# Changes to a nanobody directed at PqqD

The target is coenzyme PQQ synthesis protein D (PqqD) from Bacillota.

Target sequence: MKIKNGFAKRKIADSNIVVPVGRATNDFNGMITLNDSGSFFWDCLTHETTIDKVVEKVISEYDIDTETAKRDIEKFIKMLEDNNLLEK

Starting nanobody, numbered sequentially along the chain: QVQLQESGGGLVQAGGSLRLSCAASGYSISTDALAWYRQAPGKEREFVAAISSGGSTEYADSVKGRFTISRDNAKNTVYLQMNSLKPEDTAVYYCAAILTSDYASIEYWGQGTQVTVSS

Predicted complex (target, then binder):
């Protein structure tokens, strides 16, 4: 799985702002604001990966257990799926 | 694909009425806060009205008593009833939907519909 191509993420002040670029502007008219955790999850999903690989990166970066990390990542992935942002 | 599409704009004489619709496709608006904004030529986009997922409403002072925002979740649509229209209400009207989750806020914008009020 990975996030669809055509999005640019920029840090503006203390916020991580994601906007569509190029052809993606035809498919998504809006913007995404990510907190720090959301920005980290986003970066893990910009290339083809698996939930297990993302969990591995999360627990290496944050002091949380595997079960909590998996639950949080699954919530984020569901949000991406519900908004047509994910490639299968 | 996820889209918001406004309709119902047009040319109307002062004192008249219009009803704007904003239909969502590709997702359900039932848990979103929904809003209308407008932008007149040469001016910044300004807030007009908002409705929470629970039905609470807010209005800009300039439209209170004249405009009514409503939602129909079964039709996946938000409305703006505009009464007693004035030339100052002339603008492109945009609907917006705002989803908030634990990690992200996603804001969708429509393409806009022109409202022109002649004196």
């Amino acid at each position: 799985m990975k996030i669809k191509n055509g999005f640019a993420k920029r840090k503006i002040a203390d916020s991580n702002i994601v906007v569509p670029v190029g052809r993606a502007t035809n498919d998504f008219n809006g913007m995404i604001t990510l907190n720090d955790s959301g920005s980290f999850f986003w970066d893990c999903l910009t290339h083809e990966t698996t939930i297990d690989k993302v969990v591995e990166k999360v627990i290496s970066e944050y002091d949380i257990d595997t079960e909590t990390a998996k639950r949080d990542i699954e919530k984020f992935i569901k949000m991406l799926e519900d908004n047509n942002l994910l490639e299968k | 694909q996820v889209q918001l599409q406004e309709s119902g704009g047009g040319l109307v004489q002062a004192g008249g009425s219009l009803r704007l619709s904003c239909a969502a496709s590709g997702y359900s608006i039932s848990t979103d806060a929904l809003a209308w904004y407008r932008q007149a030529p040469g001016k910044e986009r300004e807030f007009v009205a908002a409705i929470s997922s629970g039905g609470s409403t807010e209005y800009a002072d300039s439209v209170k008593g004249r405009f009514t925002i409503s939602r129909d979740n079964a039709k996946n649509t938000v409305y703006l009833q505009m009464n007693s229209l004035k030339p100052e209400d002339t603008a492109v009207y945009y609907c917006a939907a705002i989803l908030t989750s634990d990690y992200a806020s996603i804001e969708y914008w429509g393409q806009g519909t022109q409202v022109t009020v002649s004196s």

All structures here are computed, so every effect on binding is a prediction rather than a measurement.

1. The first mutant changes the binder's CDR3 loop: L to Y at position 99, D to K at 102, A to Y at 104 and E to Y at 107. Predicted affinity increases. Y104 reaches target F76 as well as M79, Y107 adds packing against target M31, and position 102 switches its salt bridge from target K75 to D72. Y99 makes no lasting contact, while binder Y103 and I106 lose target F76 and M79, respectively. Fuller hydrophobic coverage may help, but no single change can take the credit. This mutant becomes the parent sequence.

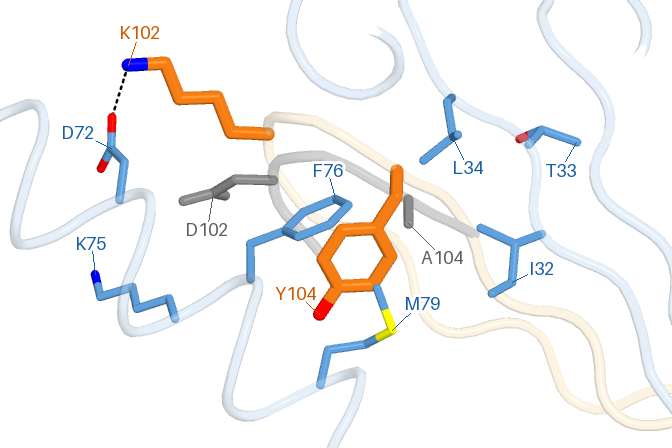
A to Y at 104 and D to K at 102 near target D72, K75, F76 and M79, with old side chains gray, new ones orange and target residues blue. Only one of the repeated predictions is pictured each time, with dashes for its possible hydrogen bonds; the text follows the consensus of the predictions, so the two can differ.

2. With Y to N at position 103 and I to F at 106, the modelled interaction gets much weaker. In the parent sequence, Y103 lies against target S37, G38, F41 and D72, and I106 against target F28 and I32. The mutant cannot be placed reliably on the target, so lost ring packing and crowding at 106 are only possible explanations.

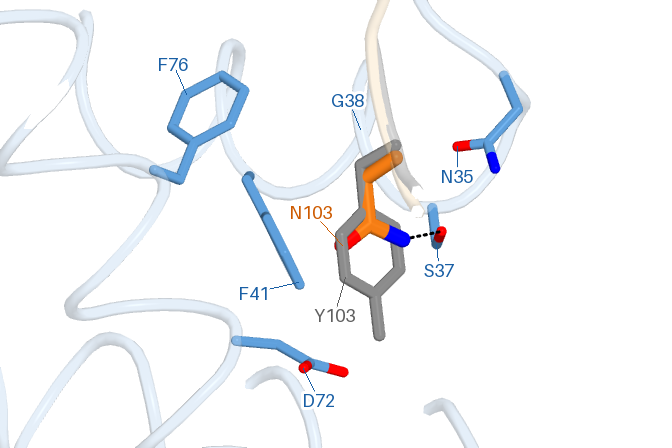
Y to N at 103, beside target S37, F41 and D72.

3. Changing Y to F at position 103 and Y to E at 107 leaves predicted affinity about the same. F103 stays against target S37, F41 and D72, but loses the G38 contact and, lacking a hydroxyl, the hydrogen bond to D72. E107 keeps the backbone hydrogen bond to target M31 without the packing. These losses appear tolerable here, and the parent sequence stays.

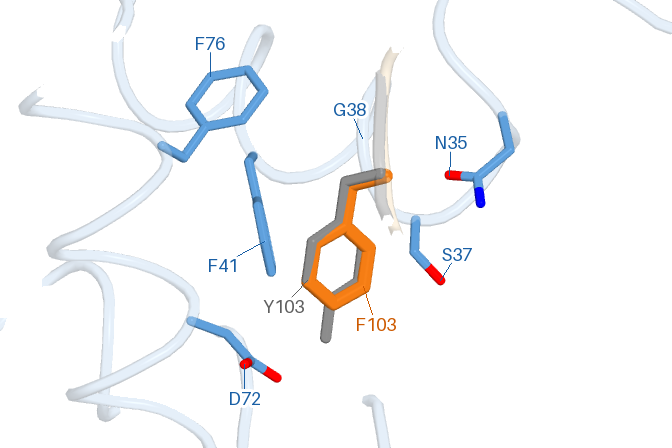
Y to F at 103, with target S37, G38, F41 and D72.

4. Predicted affinity decreases with Y to H at position 103 and I to M at 106. H103 hydrogen-bonds to target S37 and D72 and still meets F41, though not G38. M106 adds target M79 to F28 and I32. The contacts do not explain the decline, although fixing a flexible methionine in place may carry a cost.

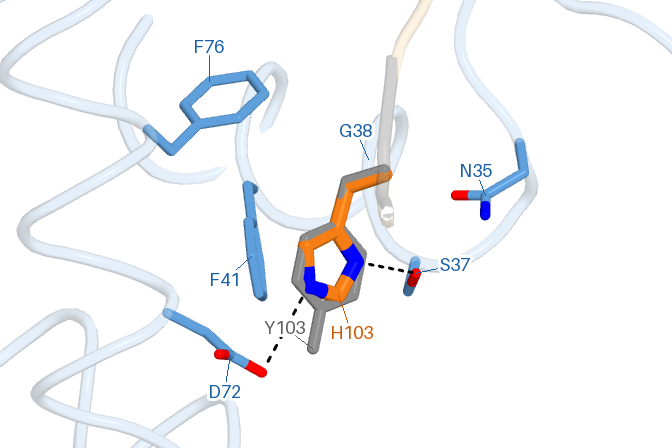
Y to H at 103, near target S37, F41 and D72.

5. The next change is E to K at position 58, in CDR2, and the modelled interaction gets stronger. Neither side chain has a persistent contact with the target. Reversing the charge might improve longer-range electrostatics with a site that includes target D27, D72 and D82, but that is an inference. K58 joins the parent sequence.

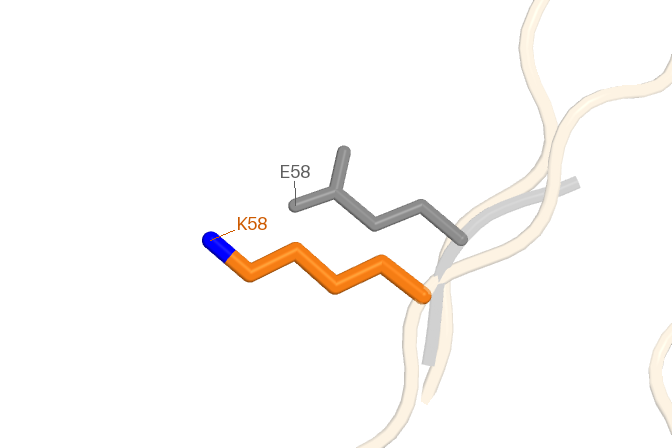
E to K at 58, with no target residue close enough to draw.

6. Changing Y to I at position 107 makes little difference to predicted affinity. Isoleucine preserves the backbone hydrogen bond to target M31 but gives up the ring's packing against that residue, which suggests that this packing is dispensable. The parent sequence keeps Y107.

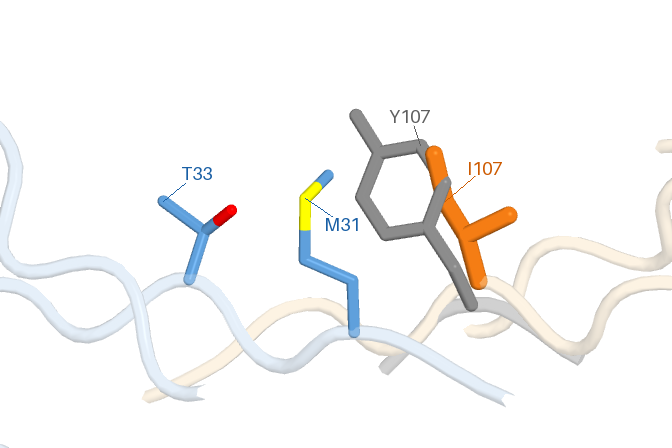
Y to I at 107, next to target M31 and T33.

7. When Y to F at position 103 comes alone, the modelled interaction is essentially unchanged. The hydrogen bond to target D72 and the contact with G38 again disappear, while the ring still rests on S37, F41 and D72 and the backbone still pairs with N35. The hydroxyl therefore seems to add little, perhaps because bonding to the target merely replaces bonding to water. Y103 is retained.

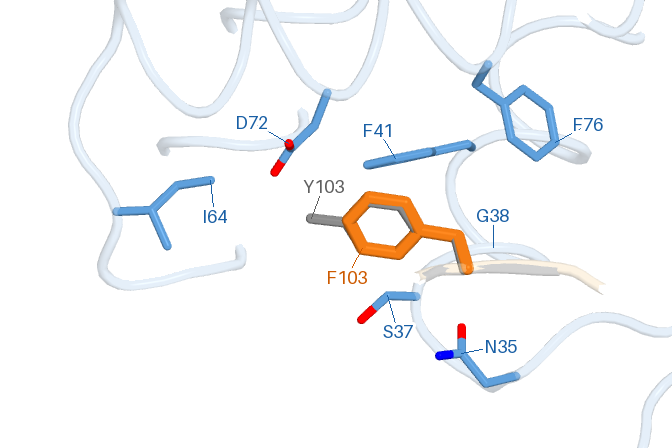
Y to F at 103, among target N35, S37, F41, I64 and D72.

8. This mutant combines D to A at position 32, in CDR1, with Y to L at 107, and predicted affinity increases. Binder position 32 has no stable target contact before or after. L107 keeps the backbone bond to target M31 without tyrosine's packing. In the framework, Q1 gains a backbone hydrogen bond with target D82, and W109 loses contact with target G30. These shifts do not reveal which change helps. Both enter the parent sequence.

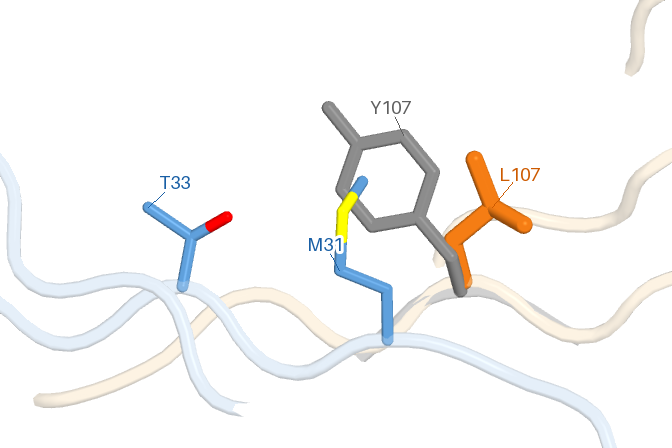
Y to L at 107, alongside target M31 and T33.

9. Predicted affinity holds roughly steady with Y to R at position 103 and Y to W at 104. R103 still lies against target F41, and forms a salt bridge with D72 and a hydrogen bond with S37. The larger W104 adds target K75 to F76 and M79. Meanwhile, I106 trades target I32 for M79, and Q1 loses its bond to target D82. Gains and losses may cancel, and neither change is kept.

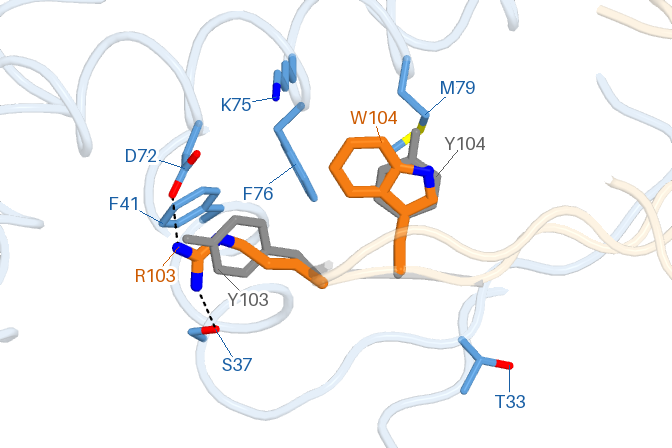
Y to R at 103 and Y to W at 104, with target F41, D72, K75, F76 and M79.

10. Here the changes are Y to W at position 27, K to Q at 102, S to I at 105 and Y to T at 108. Predicted affinity decreases sharply. Neutral Q102 loses the salt bridge to target D72. The short T108 still meets target F28 but loses tyrosine's packing and hydrogen bond with N83. I105 keeps the backbone bond to target T33, and binder position 27 remains without a regular partner. The losses at 102 and 108 are plausible causes, though neither is isolated.

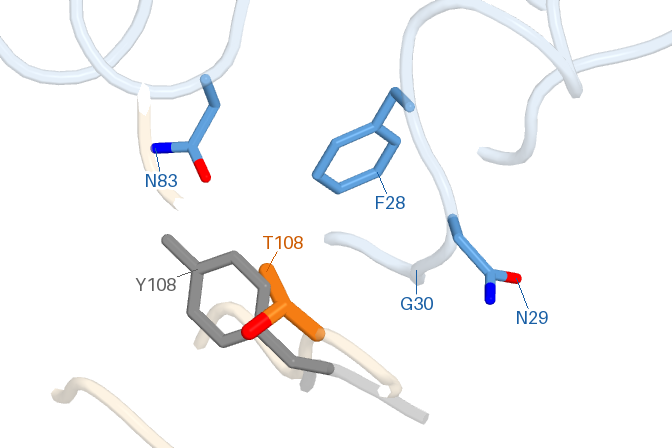
Y to T at 108, near target F28, N29 and N83.

11. With L to D at position 107 alone, the modelled interaction becomes far weaker. The backbone bond to target M31 survives, but nearby binder W109 no longer packs against target N29. Binder residues 103, 105, 107 and 109 pair with the target backbone much like an added beta strand. Aspartate is a poor strand former and costly to take out of water, so it may unsettle that arrangement.

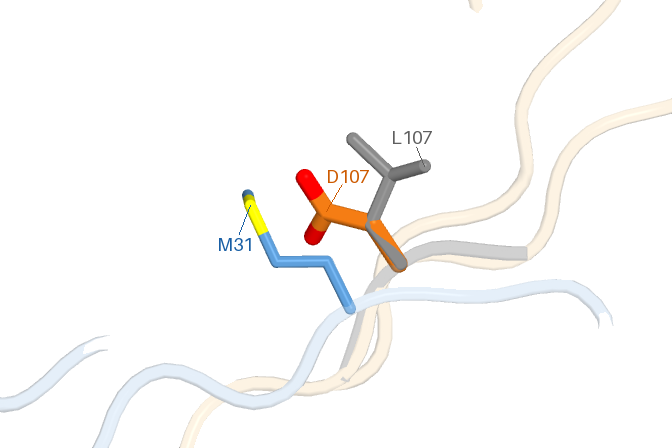
L to D at 107, beside target M31.

12. Changing Y to F at position 104 and L to N at 107 brings a large decrease in predicted affinity. F104 retains tyrosine's contacts with target F76 and M79. N107 keeps its backbone bond to target M31, while W109 again loses its packing against target N29. The resemblance to the aspartate mutant suggests that a short polar side chain suits 107 poorly even without a charge, although F104 may contribute.

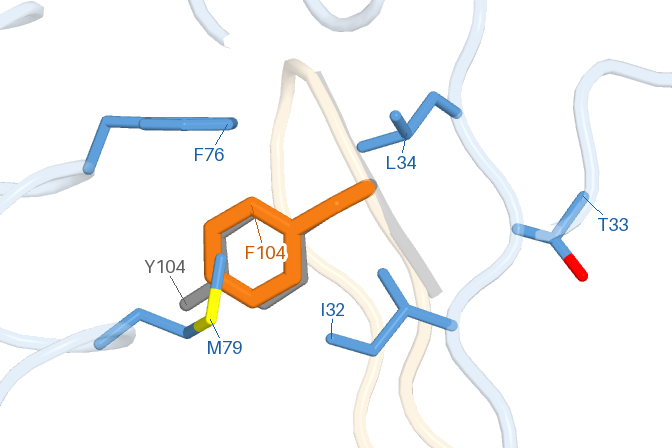
Y to F at 104, with target L34, F76 and M79.

13. After Y to H at position 104, the modelled interaction is about as strong as before. Histidine's smaller ring covers the same target residues, F76 and M79, so tyrosine itself appears unnecessary. Binder Q1 loses its bond to target D82, and Y103 its contact with target G38, at no evident cost. The parent sequence keeps Y104.

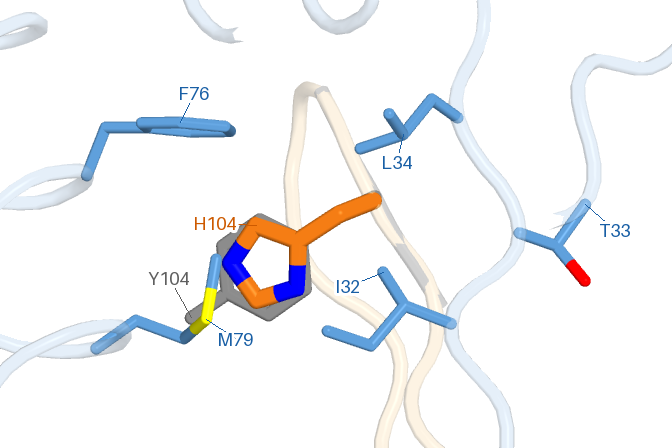
Y to H at 104, near target L34, F76 and M79.

14. Pairing Y to L at position 104 with L to E at 107 makes the modelled interaction weaker. L104 touches target L34 in addition to F76 and M79, and E107 holds the backbone bond to target M31, but binder Y108 loses its packing against target N83. Glutamate is tolerated in place of tyrosine in mutant 3, so charge alone is an incomplete explanation. Losing leucine at 107 or the ring at 104 could matter.

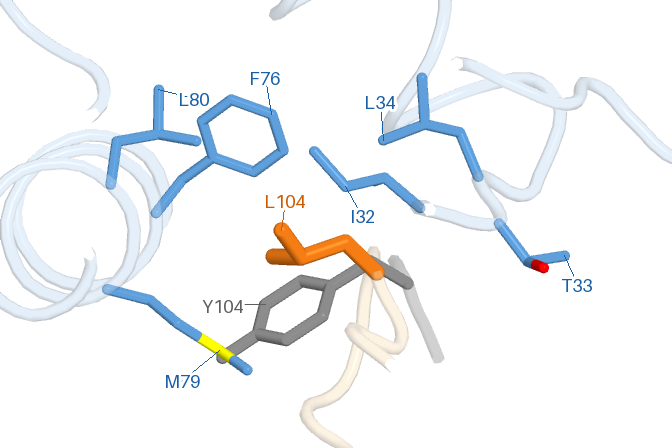
Y to L at 104, among target L34, F76, M79 and L80.

15. Predicted affinity barely moves with Y to R at position 27 and Y to L at 108. Binder position 27 has no lasting contact in either form. L108 stays against target F28 but loses the packing and hydrogen bond with N83, which binder I106 now touches. A sizeable hydrophobic side chain may be enough at 108. The parent sequence is unchanged.

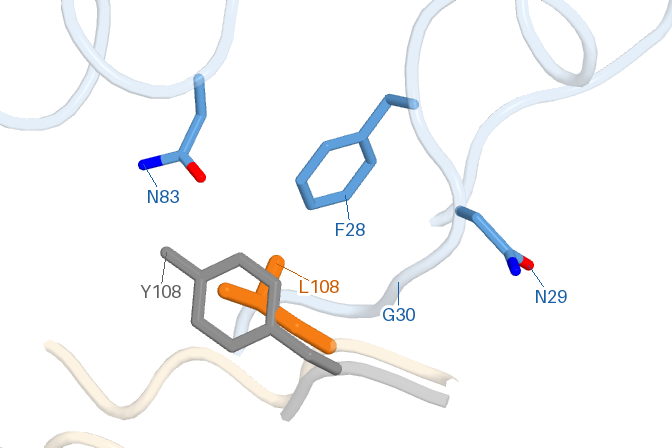
Y to L at 108, beside target F28, G30 and N83.

16. With I to W at position 106 and Y to Q at 108, the modelled interaction gets much weaker. W106 extends beyond target F28 and I32 to M79, N83 and L85, whereas Q108 only grazes the target surface around F28 and N83 where tyrosine sits. The bulky tryptophan may crowd its neighbour, or glutamine may replace the ring poorly. Touching more of the target does not guarantee a better fit.

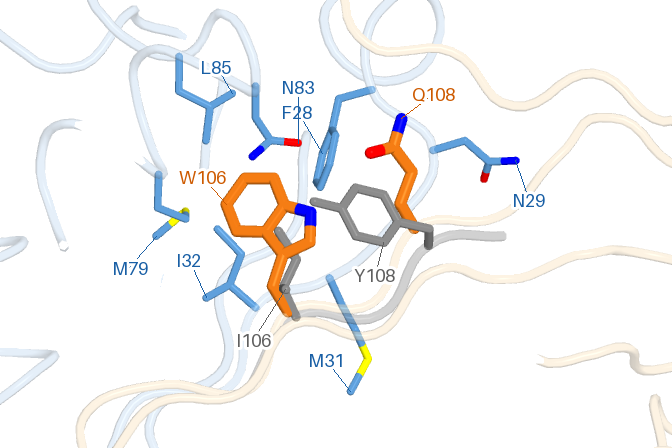
I to W at 106 and Y to Q at 108, with target F28, I32, M79, N83 and L85.

17. The next mutant has K to N at position 102 and L to V at 107, and predicted affinity decreases steeply. Both positions keep their backbone bonds, to target N35 and M31, but the salt bridge to target D72 disappears, as does W109's packing against target N29. Mutant 10 also loses this salt bridge, which hints that it matters. Valine favors strands, so any cost at 107 here would more likely reflect its shorter reach.

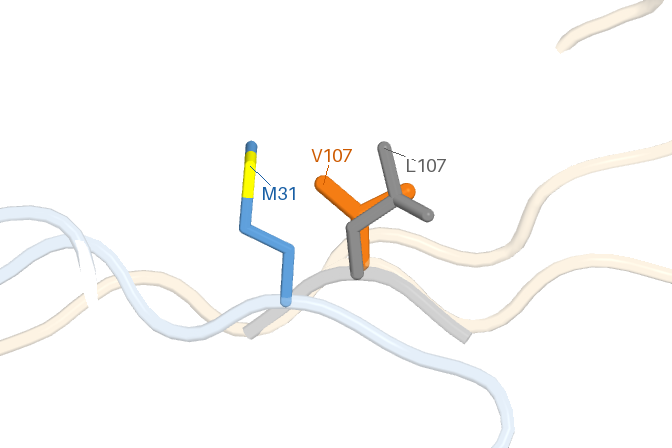
L to V at 107, next to target M31.

18. Changing Y to H at position 27 and S to W at 105 decreases predicted affinity. Binder H27, like the tyrosine, has no consistent target contact. W105 keeps serine's backbone bond to target T33 and adds packing against it. The contacts offer no clear reason for the decline.

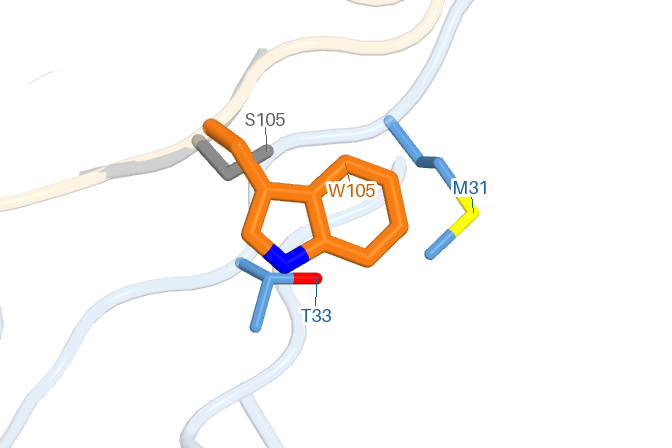
S to W at 105, alongside target M31 and T33.

19. With Y to A at position 104 and Y to R at 108, the modelled interaction gets weaker. A104 touches target M79 but cannot reach F76, which binder Y103 picks up. R108 lies against target F28 and hydrogen-bonds to the side chain and backbone of N83, without tyrosine's packing there. Q1's bond to target D82 and W109's packing against target N29 are also lost. Reduced packing may outweigh the added polar contact, but the two changes cannot be separated.

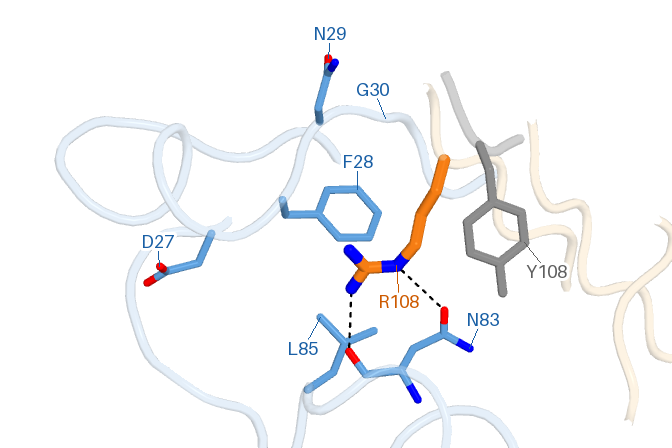
Y to R at 108, near target F28, N83 and L85.

The best design overall is mutant 8, whose predicted affinity is far higher than that of the starting nanobody. It carries A32, K58, Y99, K102, Y104 and L107.

Final sequence: QVQLQESGGGLVQAGGSLRLSCAASGYSISTAALAWYRQAPGKEREFVAAISSGGSTKYADSVKGRFTISRDNAKNTVYLQMNSLKPEDTAVYYCAAIYTSKYYSILYWGQGTQVTVSS

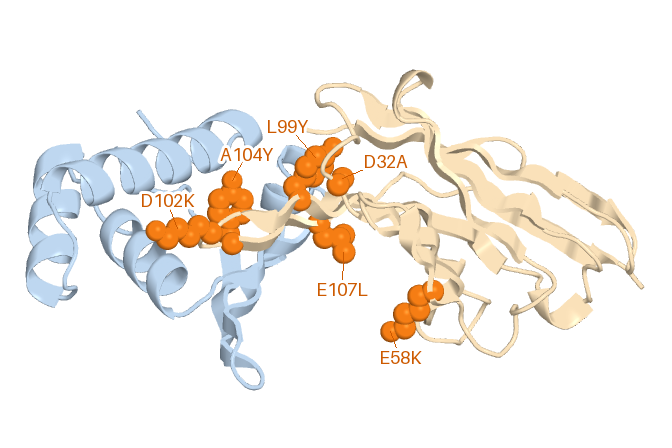
The whole final complex, with the target pale blue, the binder pale orange and side chains that differ from the start as orange spheres.

For this target, the predictions favor a CDR3 that runs along the target like an extra strand. Binder positions 103, 105 and 107, followed by framework W109, pair backbone to backbone with target N35, T33, M31 and N29. Side chains matter even where the contact is through the backbone: leucine is the best-supported choice at 107, and a small serine suffices at 105.

Around that strand, the predictions favor lysine at 102 facing target D72, and tyrosine or phenylalanine at 103 against target F41, with arginine tolerated alongside W104. They also favor a ring at 104 over target F76 and M79, isoleucine at 106 against target F28 and I32, and tyrosine, or possibly leucine, at 108 against target F28. Away from the interface, lysine is preferred to glutamate at binder position 58.

The clearest thing to avoid is aspartate at 107. Evidence from combined changes also cautions against asparagine or valine there, a neutral residue at 102, small or neutral polar replacements for the rings at 103 and 108, and bulky aromatics at 105 or 106, even when they add contacts.